Designing a nanobody against a response regulator receiver protein

The target is a response regulator receiver protein from Bacteroidota, possibly one domain of a longer chain: MKEVSILYICRNADIVDTMVRVINKTENWKGVGVQTDDQAMEIFSENNFDIILLGSGIEDASEKRLRSYFTSRCEDVIVIQHYGGGSGLLQTEILQALSQKE
The binder is a nanobody, and this is its starting design: QVKLQESGGGLVQPGGSLRLSCASSVPISELILMGWYRQAPGKQRELVAGIFKRGRTNYADSVKGRFTISRDDAKNTVFLQMNSLTTEDTAVYYCNAVLLNSKDSNRYWGQGTQVTVSS

This is the structural model for those sequences.
Amino acid sequence: MKEVSILYICRNADIVDTMVRVINKTENWKGVGVQTDDQAMEIFSENNFDIILLGSGIEDASEKRLRSYFTSRCEDVIVIQHYGGGSGLLQTEILQALSQKE
Amino acid sequence: QVKLQESGGGLVQPGGSLRLSCASSVPISELILMGWYRQAPGKQRELVAGIFKRGRTNYADSVKGRFTISRDDAKNTVFLQMNSLTTEDTAVYYCNAVLLNSKDSNRYWGQGTQVTVSS
């Protein structure tokens, strides 16, 4: 199974810690979590990611700016808004997005 | 794993200064992000300042112009210089590091150091 690199952005540090741990429980998935737009953009510019996962609490203006930033630099990157739920919902969302990319 | 050890916290009067240090058990040149977070009672842990592998920095709006994050790769240490302190800066300050390589994509925390700003 192919390795999947996921960048998670959420304003709450405890949620970021939890989500990175949840992501990393899936074999071949790597999660990197950050809290601010600047951190997300800098980390993305220095590393490769397949999925950008936007957590709860990301403001509309930030979401638009981040989506524009990521897609202008990597045509193939998939940006997903995650509104909560358990680890099972996350895995389904990511697998579904990856299957649409083919 | 990465072990982080903070130092430099304490009691200081409003308007004063403190310098926090965070020593890393691994070369900090291998970490993609290091930073300082703080948590006041009843509040969420919030980012104070970050420094990236290549040296760019970012700051919370509440500390811009007063706090400076820096690193010394030879000492494997990240510093937070805190000036013009107010009672609103009272919190436990935590060092955080993010490792990313072929085998590891984890976040690591120090134990925290108390900063108390009080007259």

Every structure here is modelled, and every effect comes from comparing computed interfaces; nothing was measured. Numbering runs sequentially along each chain, so it doesn't follow an antibody scheme.

The site combines two helical stretches, one from Ala13 to Asn24 and one from Gln39 to Glu46, with a strand from Trp29 to Val34. It is greasy in places (Val16, Val20, Val32, Ile43) and acidic in others (Asp17, Glu42, Glu46). In the starting model, the nanobody's CDR1 places Ile32 and Leu33 near Ile43 and Gln39. In CDR2, Phe52 lies across Gln39, Glu42 and Ile43, while Arg54 and Arg56 face Glu46 and Glu42. CDR3 runs along the strand, and its Arg107 forms a salt bridge with Asp17. Each variant below is compared with the template, the best design so far.

What happens with R56K + V98Q? Arg56, in CDR2, rests on the target's Glu42 and forms a salt bridge with it. Val98, at the start of CDR3, only grazes Val32. The variant is predicted to bind better, and both substitutions join the template. Lys56 keeps the salt bridge, Gln98 now sits firmly against Val32, and the binder's Asn58 reaches Gln39. The longer side chain at 98 may help, though the pair isn't separated.

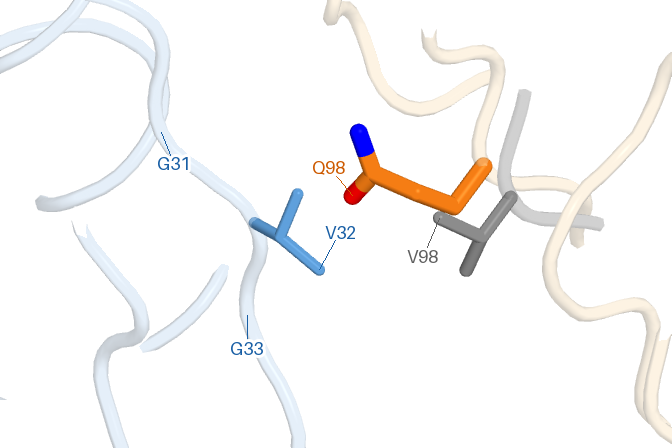
V98Q beside the target's Gly31, Val32 and Gly33, with the old side chain in gray, the new one in orange and the target's residues in blue. The close-ups each come from a single predicted structure, whose polar contacts are dashed; the discussion ignores those that don't recur across predictions.

Can CDR3 take L100P + R107K? Leu100 lies against the target's Lys30 and Val32. Arg107 touches Val16, Asp17 and Val20, pairs with Asp17's charge, and hydrogen-bonds through its side chain to the backbone of Gly33. The computed result is much worse binding, and the template stays put. The model finds no placement it trusts, so there are no new contacts to read. Lysine keeps the positive charge, which suggests that charge alone may not be enough at 107, but the proline could share the blame.

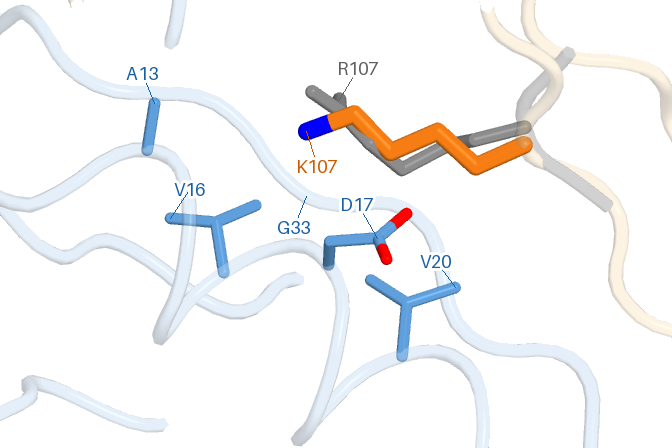
R107K near the target's Ala13, Val16, Asp17, Val20 and Gly33.

Would a branched aliphatic do at position 52, as in F52I + N101S? Phe52 covers the target's Gln39, Glu42 and Ile43, and Asn101 in CDR3 makes a backbone hydrogen bond to Lys30. This variant is predicted to bind worse and is dropped. Ser101 keeps the backbone bond, while Ile52 holds Glu42 and Ile43 but loses Gln39. A new salt bridge from Arg54 to Glu46 doesn't make up the difference. The likely reason is that isoleucine is smaller than phenylalanine and lacks its aromatic face.

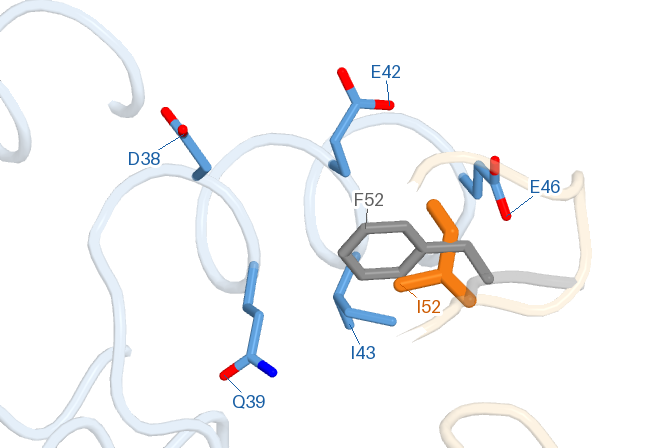
F52I beside the target's Asp38, Gln39, Glu42, Ile43 and Glu46.

And what of F52V + L100N? The same Phe52 contacts are at stake, along with Leu100's packing on Lys30 and Val32. Again there is a predicted loss, and the template is unchanged. Val52 touches Glu42, Ile43 and Glu46, and Asn100 hydrogen-bonds to Lys30. However, Lys56 loses its salt bridge with Glu42, and Asn58 lets go of Gln39. Valine's small size and asparagine's polarity may both cost greasy contact; the variant can't say which matters more.

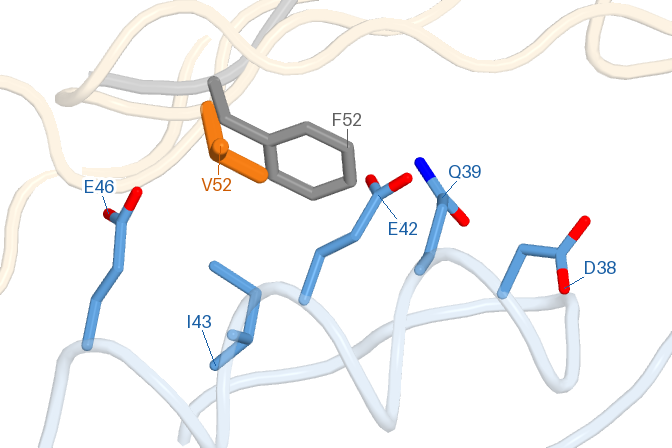
F52V beside the target's Asp38, Gln39, Glu42, Ile43 and Glu46.

How does CDR3 respond to N101T + N106G? Asn101 makes its backbone hydrogen bond to the target's Lys30, and Asn106 hydrogen-bonds to Asn24. The prediction is better binding, so both substitutions are carried forward. Oddly, Thr101 and Gly106 themselves make only glancing contact. Elsewhere Phe52 extends to Glu46 and Asn58 hydrogen-bonds to Gln39, while Ser102 trades its backbone bond to Lys30 for contact with Asn28. With several hydrogen bonds lost, the contacts don't clearly explain the gain.

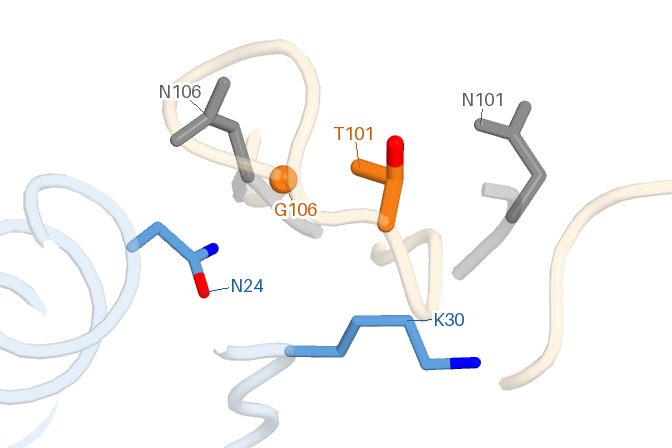
N101T and N106G near the target's Asn24 and Lys30, with the old binder laid onto the new pose.

Does a larger aromatic suit position 52, in F52W + L100V? Phe52 now spans Gln39, Glu42, Ile43 and Glu46 on the target, and Leu100 still lies on Lys30 and Val32. Predicted binding falls sharply, and the template stands. The model no longer commits to a pose, so no contacts can be compared. Tryptophan's extra bulk may be too much for this spot, but the shortened side chain at 100 came with it.

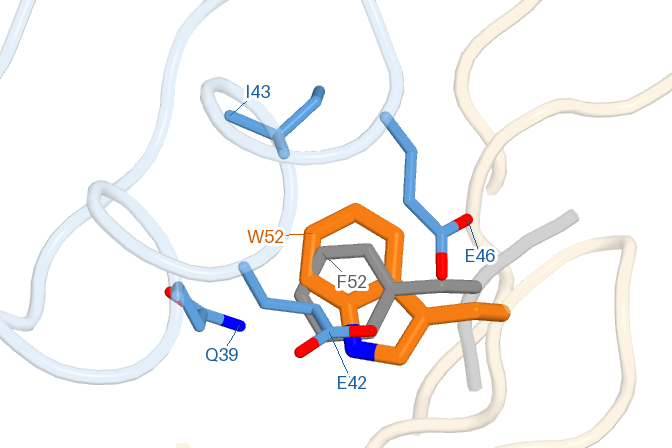
F52W beside the target's Gln39, Glu42, Ile43 and Glu46.

What if leucine fills both greasy positions, I32L + F52L? Ile32 in CDR1 packs against the target's Val32 and Ile43, and Phe52 has its four contacts as before. The variant is predicted to bind worse and goes no further. Leu32 keeps both of its partners, but Leu52 holds only Glu42 and Ile43. As with the other aliphatics at 52, the missing aromatic ring is a plausible cause.

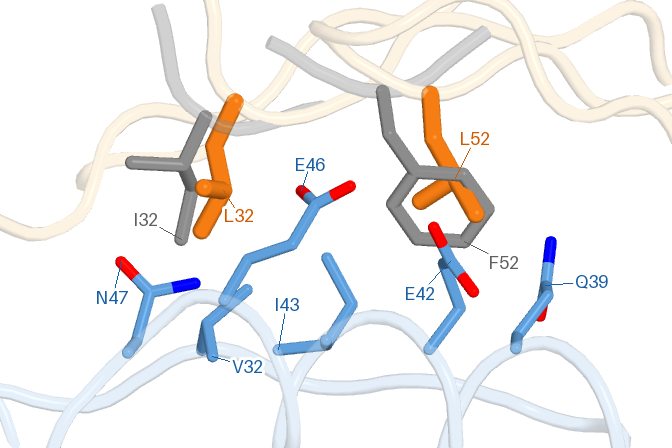
F52L and I32L among the target's Val32, Gln39, Glu42, Ile43, Glu46 and Asn47.

Can CDR3 manage with Q98I + R107Y? In the current template, Gln98 hydrogen-bonds to the backbone of the target's Gly33, and Arg107 packs on Asp17 and Val20 while forming the salt bridge with Asp17. Binding is modelled as worse, and the substitutions are set aside. Ile98 packs on Val32, and Tyr107 touches Val16, Asp17 and Val20 and hydrogen-bonds to Gln35. Contact area survives, but an uncharged tyrosine can't replace the salt bridge, which probably contributes to the loss.

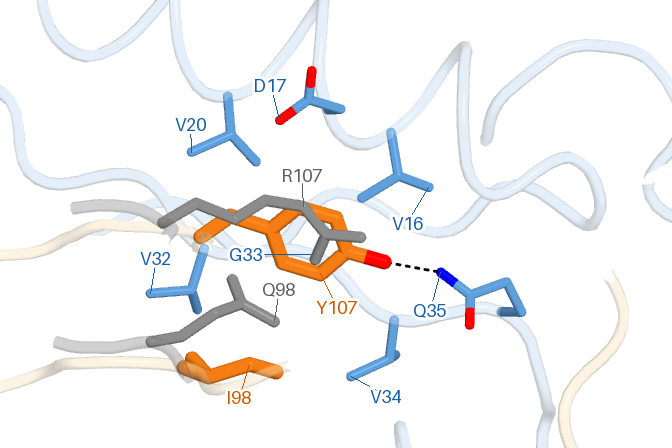
R107Y and Q98I near the target's Val16, Asp17, Val20, Val32, Gly33, Val34 and Gln35.

Since the second helix is acidic, might a positive charge work at 52, in F52R + Q98Y? Phe52 covers Gln39, Glu42, Ile43 and Glu46, and Gln98 bonds to Gly33's backbone. The computed answer is a large loss, with no dependable pose, and the template remains as it was. Arginine gives up the aromatic surface that faces Ile43, which may outweigh any attraction to the glutamates. Tyr98's part is unknown.

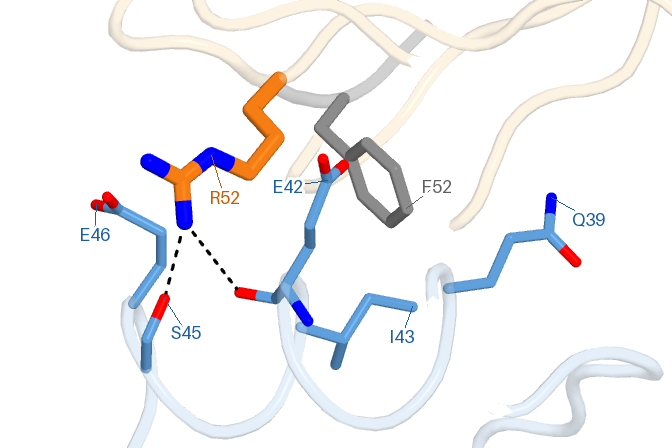
F52R beside the target's Gln39, Glu42, Ile43, Ser45 and Glu46.

What about trimming two side chains with N58S + L100T? Asn58 in CDR2 packs on the target's Gln39 and hydrogen-bonds to it, and Leu100 covers Lys30 and Val32. Predicted binding is about the same, so the template isn't replaced. Ser58 keeps the hydrogen bond, being small and polar too, while Thr100 merely skims Val32. Arg107 regains its bond to Gly33's backbone, which may help offset the lost packing.

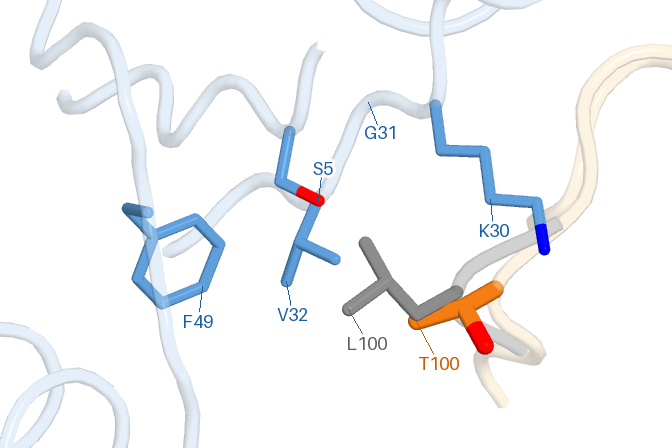
L100T near the target's Ser5, Lys30, Gly31, Val32 and Phe49.

How do aromatic rings fare at the edge of CDR2, in K56H + N58Y? Lys56 forms the salt bridge with the target's Glu42, and Asn58 holds Gln39. Here the prediction is weaker binding, and neither substitution is kept. His56 still packs on Glu42 and hydrogen-bonds to it, but Tyr58 leaves Gln39 for Thr36. Histidine is usually less charged than lysine, so a weaker pull on Glu42 is one likely factor.

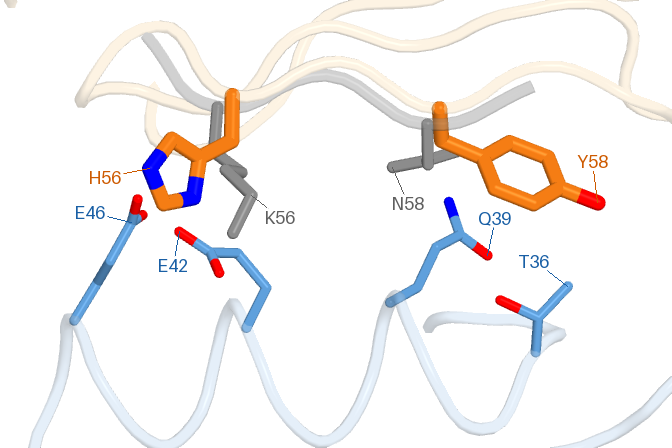
K56H and N58Y near the target's Thr36, Gln39, Glu42 and Glu46.

Can the binder do without a greasy residue at 33 and a charged one at 54, as in L33T + R54L? Leu33 in CDR1 packs on the target's Ile43, and Arg54 in CDR2 packs on Glu46. The variant is expected to bind worse, and the template holds. Thr33 only brushes Ile43. Leu54 still lies on Glu46, but without a positive charge to match it. Asn58 also loses Gln39. Either substitution could be responsible.

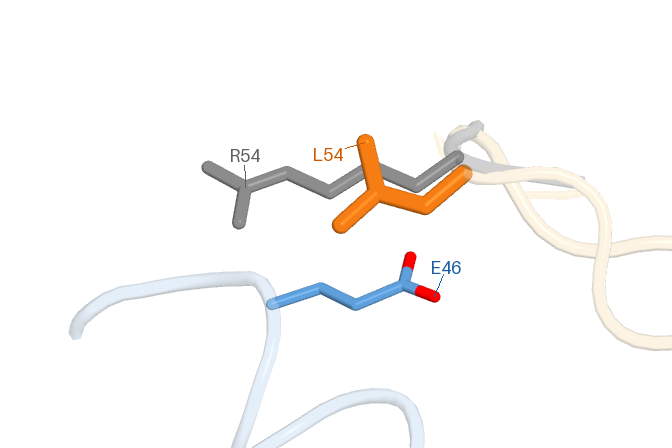
R54L beside the target's Glu46.

What do a charge in CDR1 and a ring in CDR3 do, in I32E + S105F? Ile32 packs on the target's Val32 and Ile43, and Ser105 makes a backbone hydrogen bond to Asn24. Binding is predicted to be worse, and the template carries on unaltered. Glu32 keeps Ile43 and hydrogen-bonds to Asn47; Phe105 spreads over Ser5, Lys30, Gly31 and Val32 but loses Asn24. Putting a negative charge among greasy residues is a likely cost, though Phe105 may add its own.

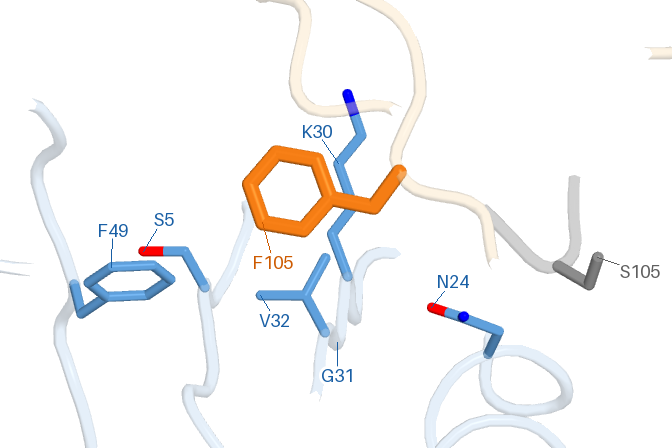
S105F near the target's Ser5, Asn24, Lys30, Gly31, Val32 and Phe49, with the old binder laid onto the new pose.

Is a negative charge any easier to place one residue along, in L33E + K53N? Leu33 packs on the target's Ile43, and Lys53 in CDR2 lightly touches Glu46. The model predicts far worse binding, so the template is kept. Glu33 hydrogen-bonds to Gln39 and stays on Ile43, and Asn53 makes a backbone hydrogen bond to Glu46, yet Asn58 loses Gln39 altogether. The pair adds a negative charge and removes a positive one opposite an acidic helix, which probably explains much of the drop.

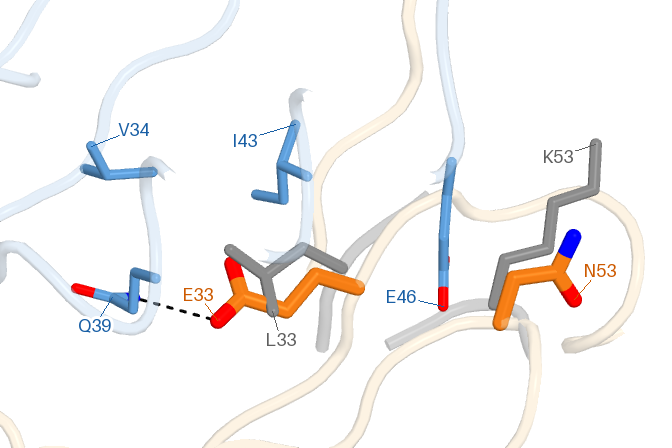
L33E and K53N near the target's Val34, Gln39, Ile43 and Glu46.

Does leucine at 52 do better in other company, as F52L + L100P? Phe52 spans Gln39, Glu42, Ile43 and Glu46, and Leu100 packs on Lys30 and Val32. The outcome is a predicted loss, and the template doesn't change. Pro100 keeps both of Leu100's contacts, whereas Leu52 again misses Gln39. That fits the idea that leucine is a poor stand-in for the aromatic ring, without clearing the proline.

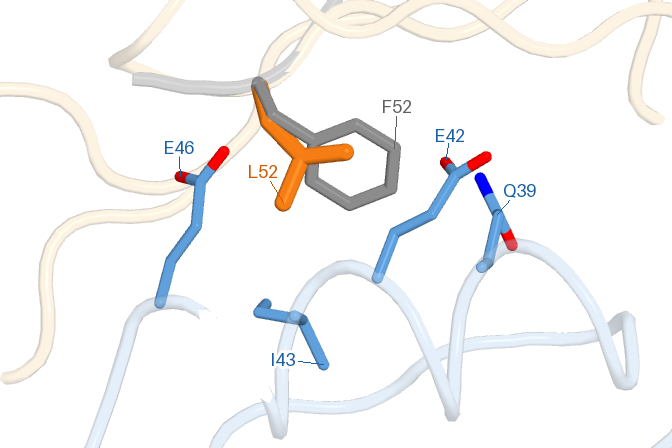
F52L beside the target's Gln39, Glu42, Ile43 and Glu46.

Would two tyrosines enrich CDR3, in S102Y + S105Y? Ser102 packs on the target's Asn28, and Ser105 makes its backbone hydrogen bond to Asn24. Predicted binding barely moves, so the template is retained. Tyr102 makes a backbone hydrogen bond to Lys30, and Tyr105 packs on Asn24 and Lys30, but Phe52 loses Glu46. New aromatic contact seems to be balanced by losses elsewhere.

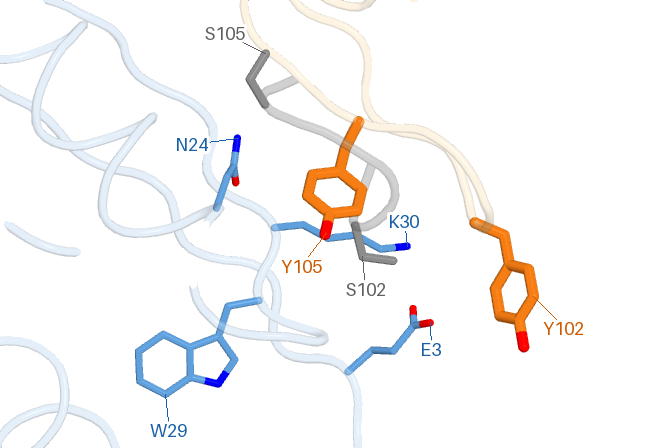
S102Y and S105Y near the target's Glu3, Asn24, Trp29 and Lys30, with the old binder laid onto the new pose.

And how does the same loop take L99I + S102P? Leu99 just grazes the target's Gly31 and Val32, and Ser102 packs on Asn28. This variant is predicted to bind better, and both substitutions enter the template. Ile99 still only grazes Val32, while Pro102 makes a backbone hydrogen bond to Lys30. Ser105 adds a side-chain hydrogen bond to Asn24, Gln98 packs on Val32, and Arg54 gains a backbone bond to Glu46. These contacts fit the gain, but they don't show which substitution brings it.

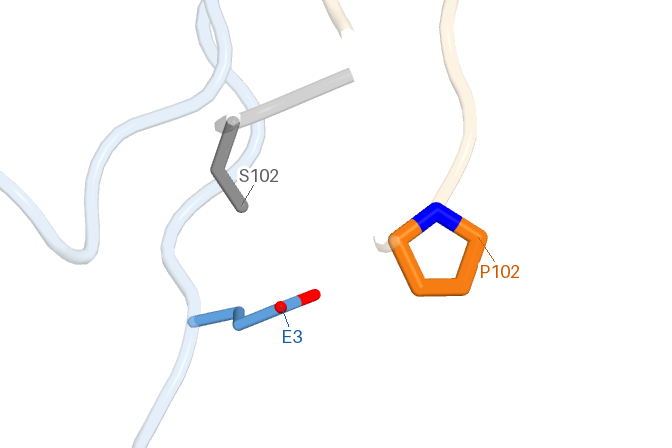
S102P near the target's Glu3, with the old binder laid onto the new pose.

That was the last variant, and the template it leaves is the best design overall. It carries R56K + V98Q + L99I + N101T + S102P + N106G and is predicted to bind far better than the starting design.

Final design: QVKLQESGGGLVQPGGSLRLSCASSVPISELILMGWYRQAPGKQRELVAGIFKRGKTNYADSVKGRFTISRDDAKNTVFLQMNSLTTEDTAVYYCNAQILTPKDSGRYWGQGTQVTVSS

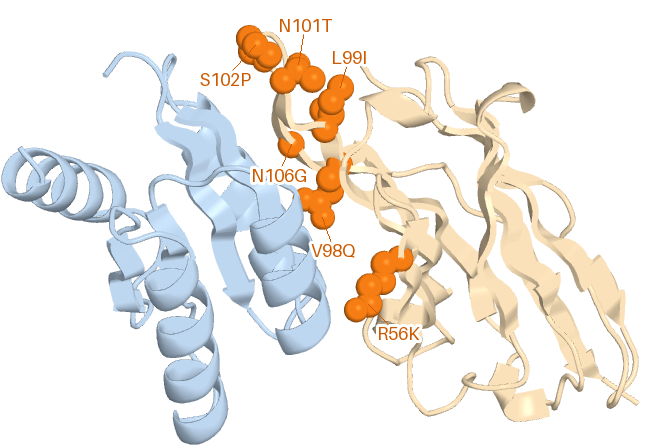
The whole final complex, with the target in pale blue, the binder in pale orange and the side chains that differ from the start as orange spheres.

What does this target want from a binder? Substitutions were always tested in pairs, so these lessons are what the predictions favor, not proof for any single residue. The clearest concerns position 52, where phenylalanine covers Gln39, Glu42, Ile43 and Glu46. Isoleucine, valine, leucine, tryptophan and arginine all appear in variants predicted to be worse, so an aromatic side chain of phenylalanine's size looks best.

Beside it, the acidic helix favors positive charge: lysine or arginine at 56 for Glu42, and probably arginine at 54 for Glu46. Position 58 suits a small polar residue that can reach Gln39; asparagine and serine both manage this. Positions 32 and 33 should stay greasy against Ile43, and glutamate is best avoided at both.

In CDR3, arginine at 107 seems important for its salt bridge with Asp17, and neither lysine nor tyrosine replaced it successfully. Glutamine at 98 suits the stretch around Val32 and Gly33. Position 100 is less settled: leucine gives good greasy contact, yet threonine came with little change. At 105, serine keeps a useful link to Asn24; tyrosine looks tolerable and phenylalanine doubtful. Threonine at 101, proline at 102 and glycine at 106 all arrived with predicted gains, though their own contacts explain only part of them.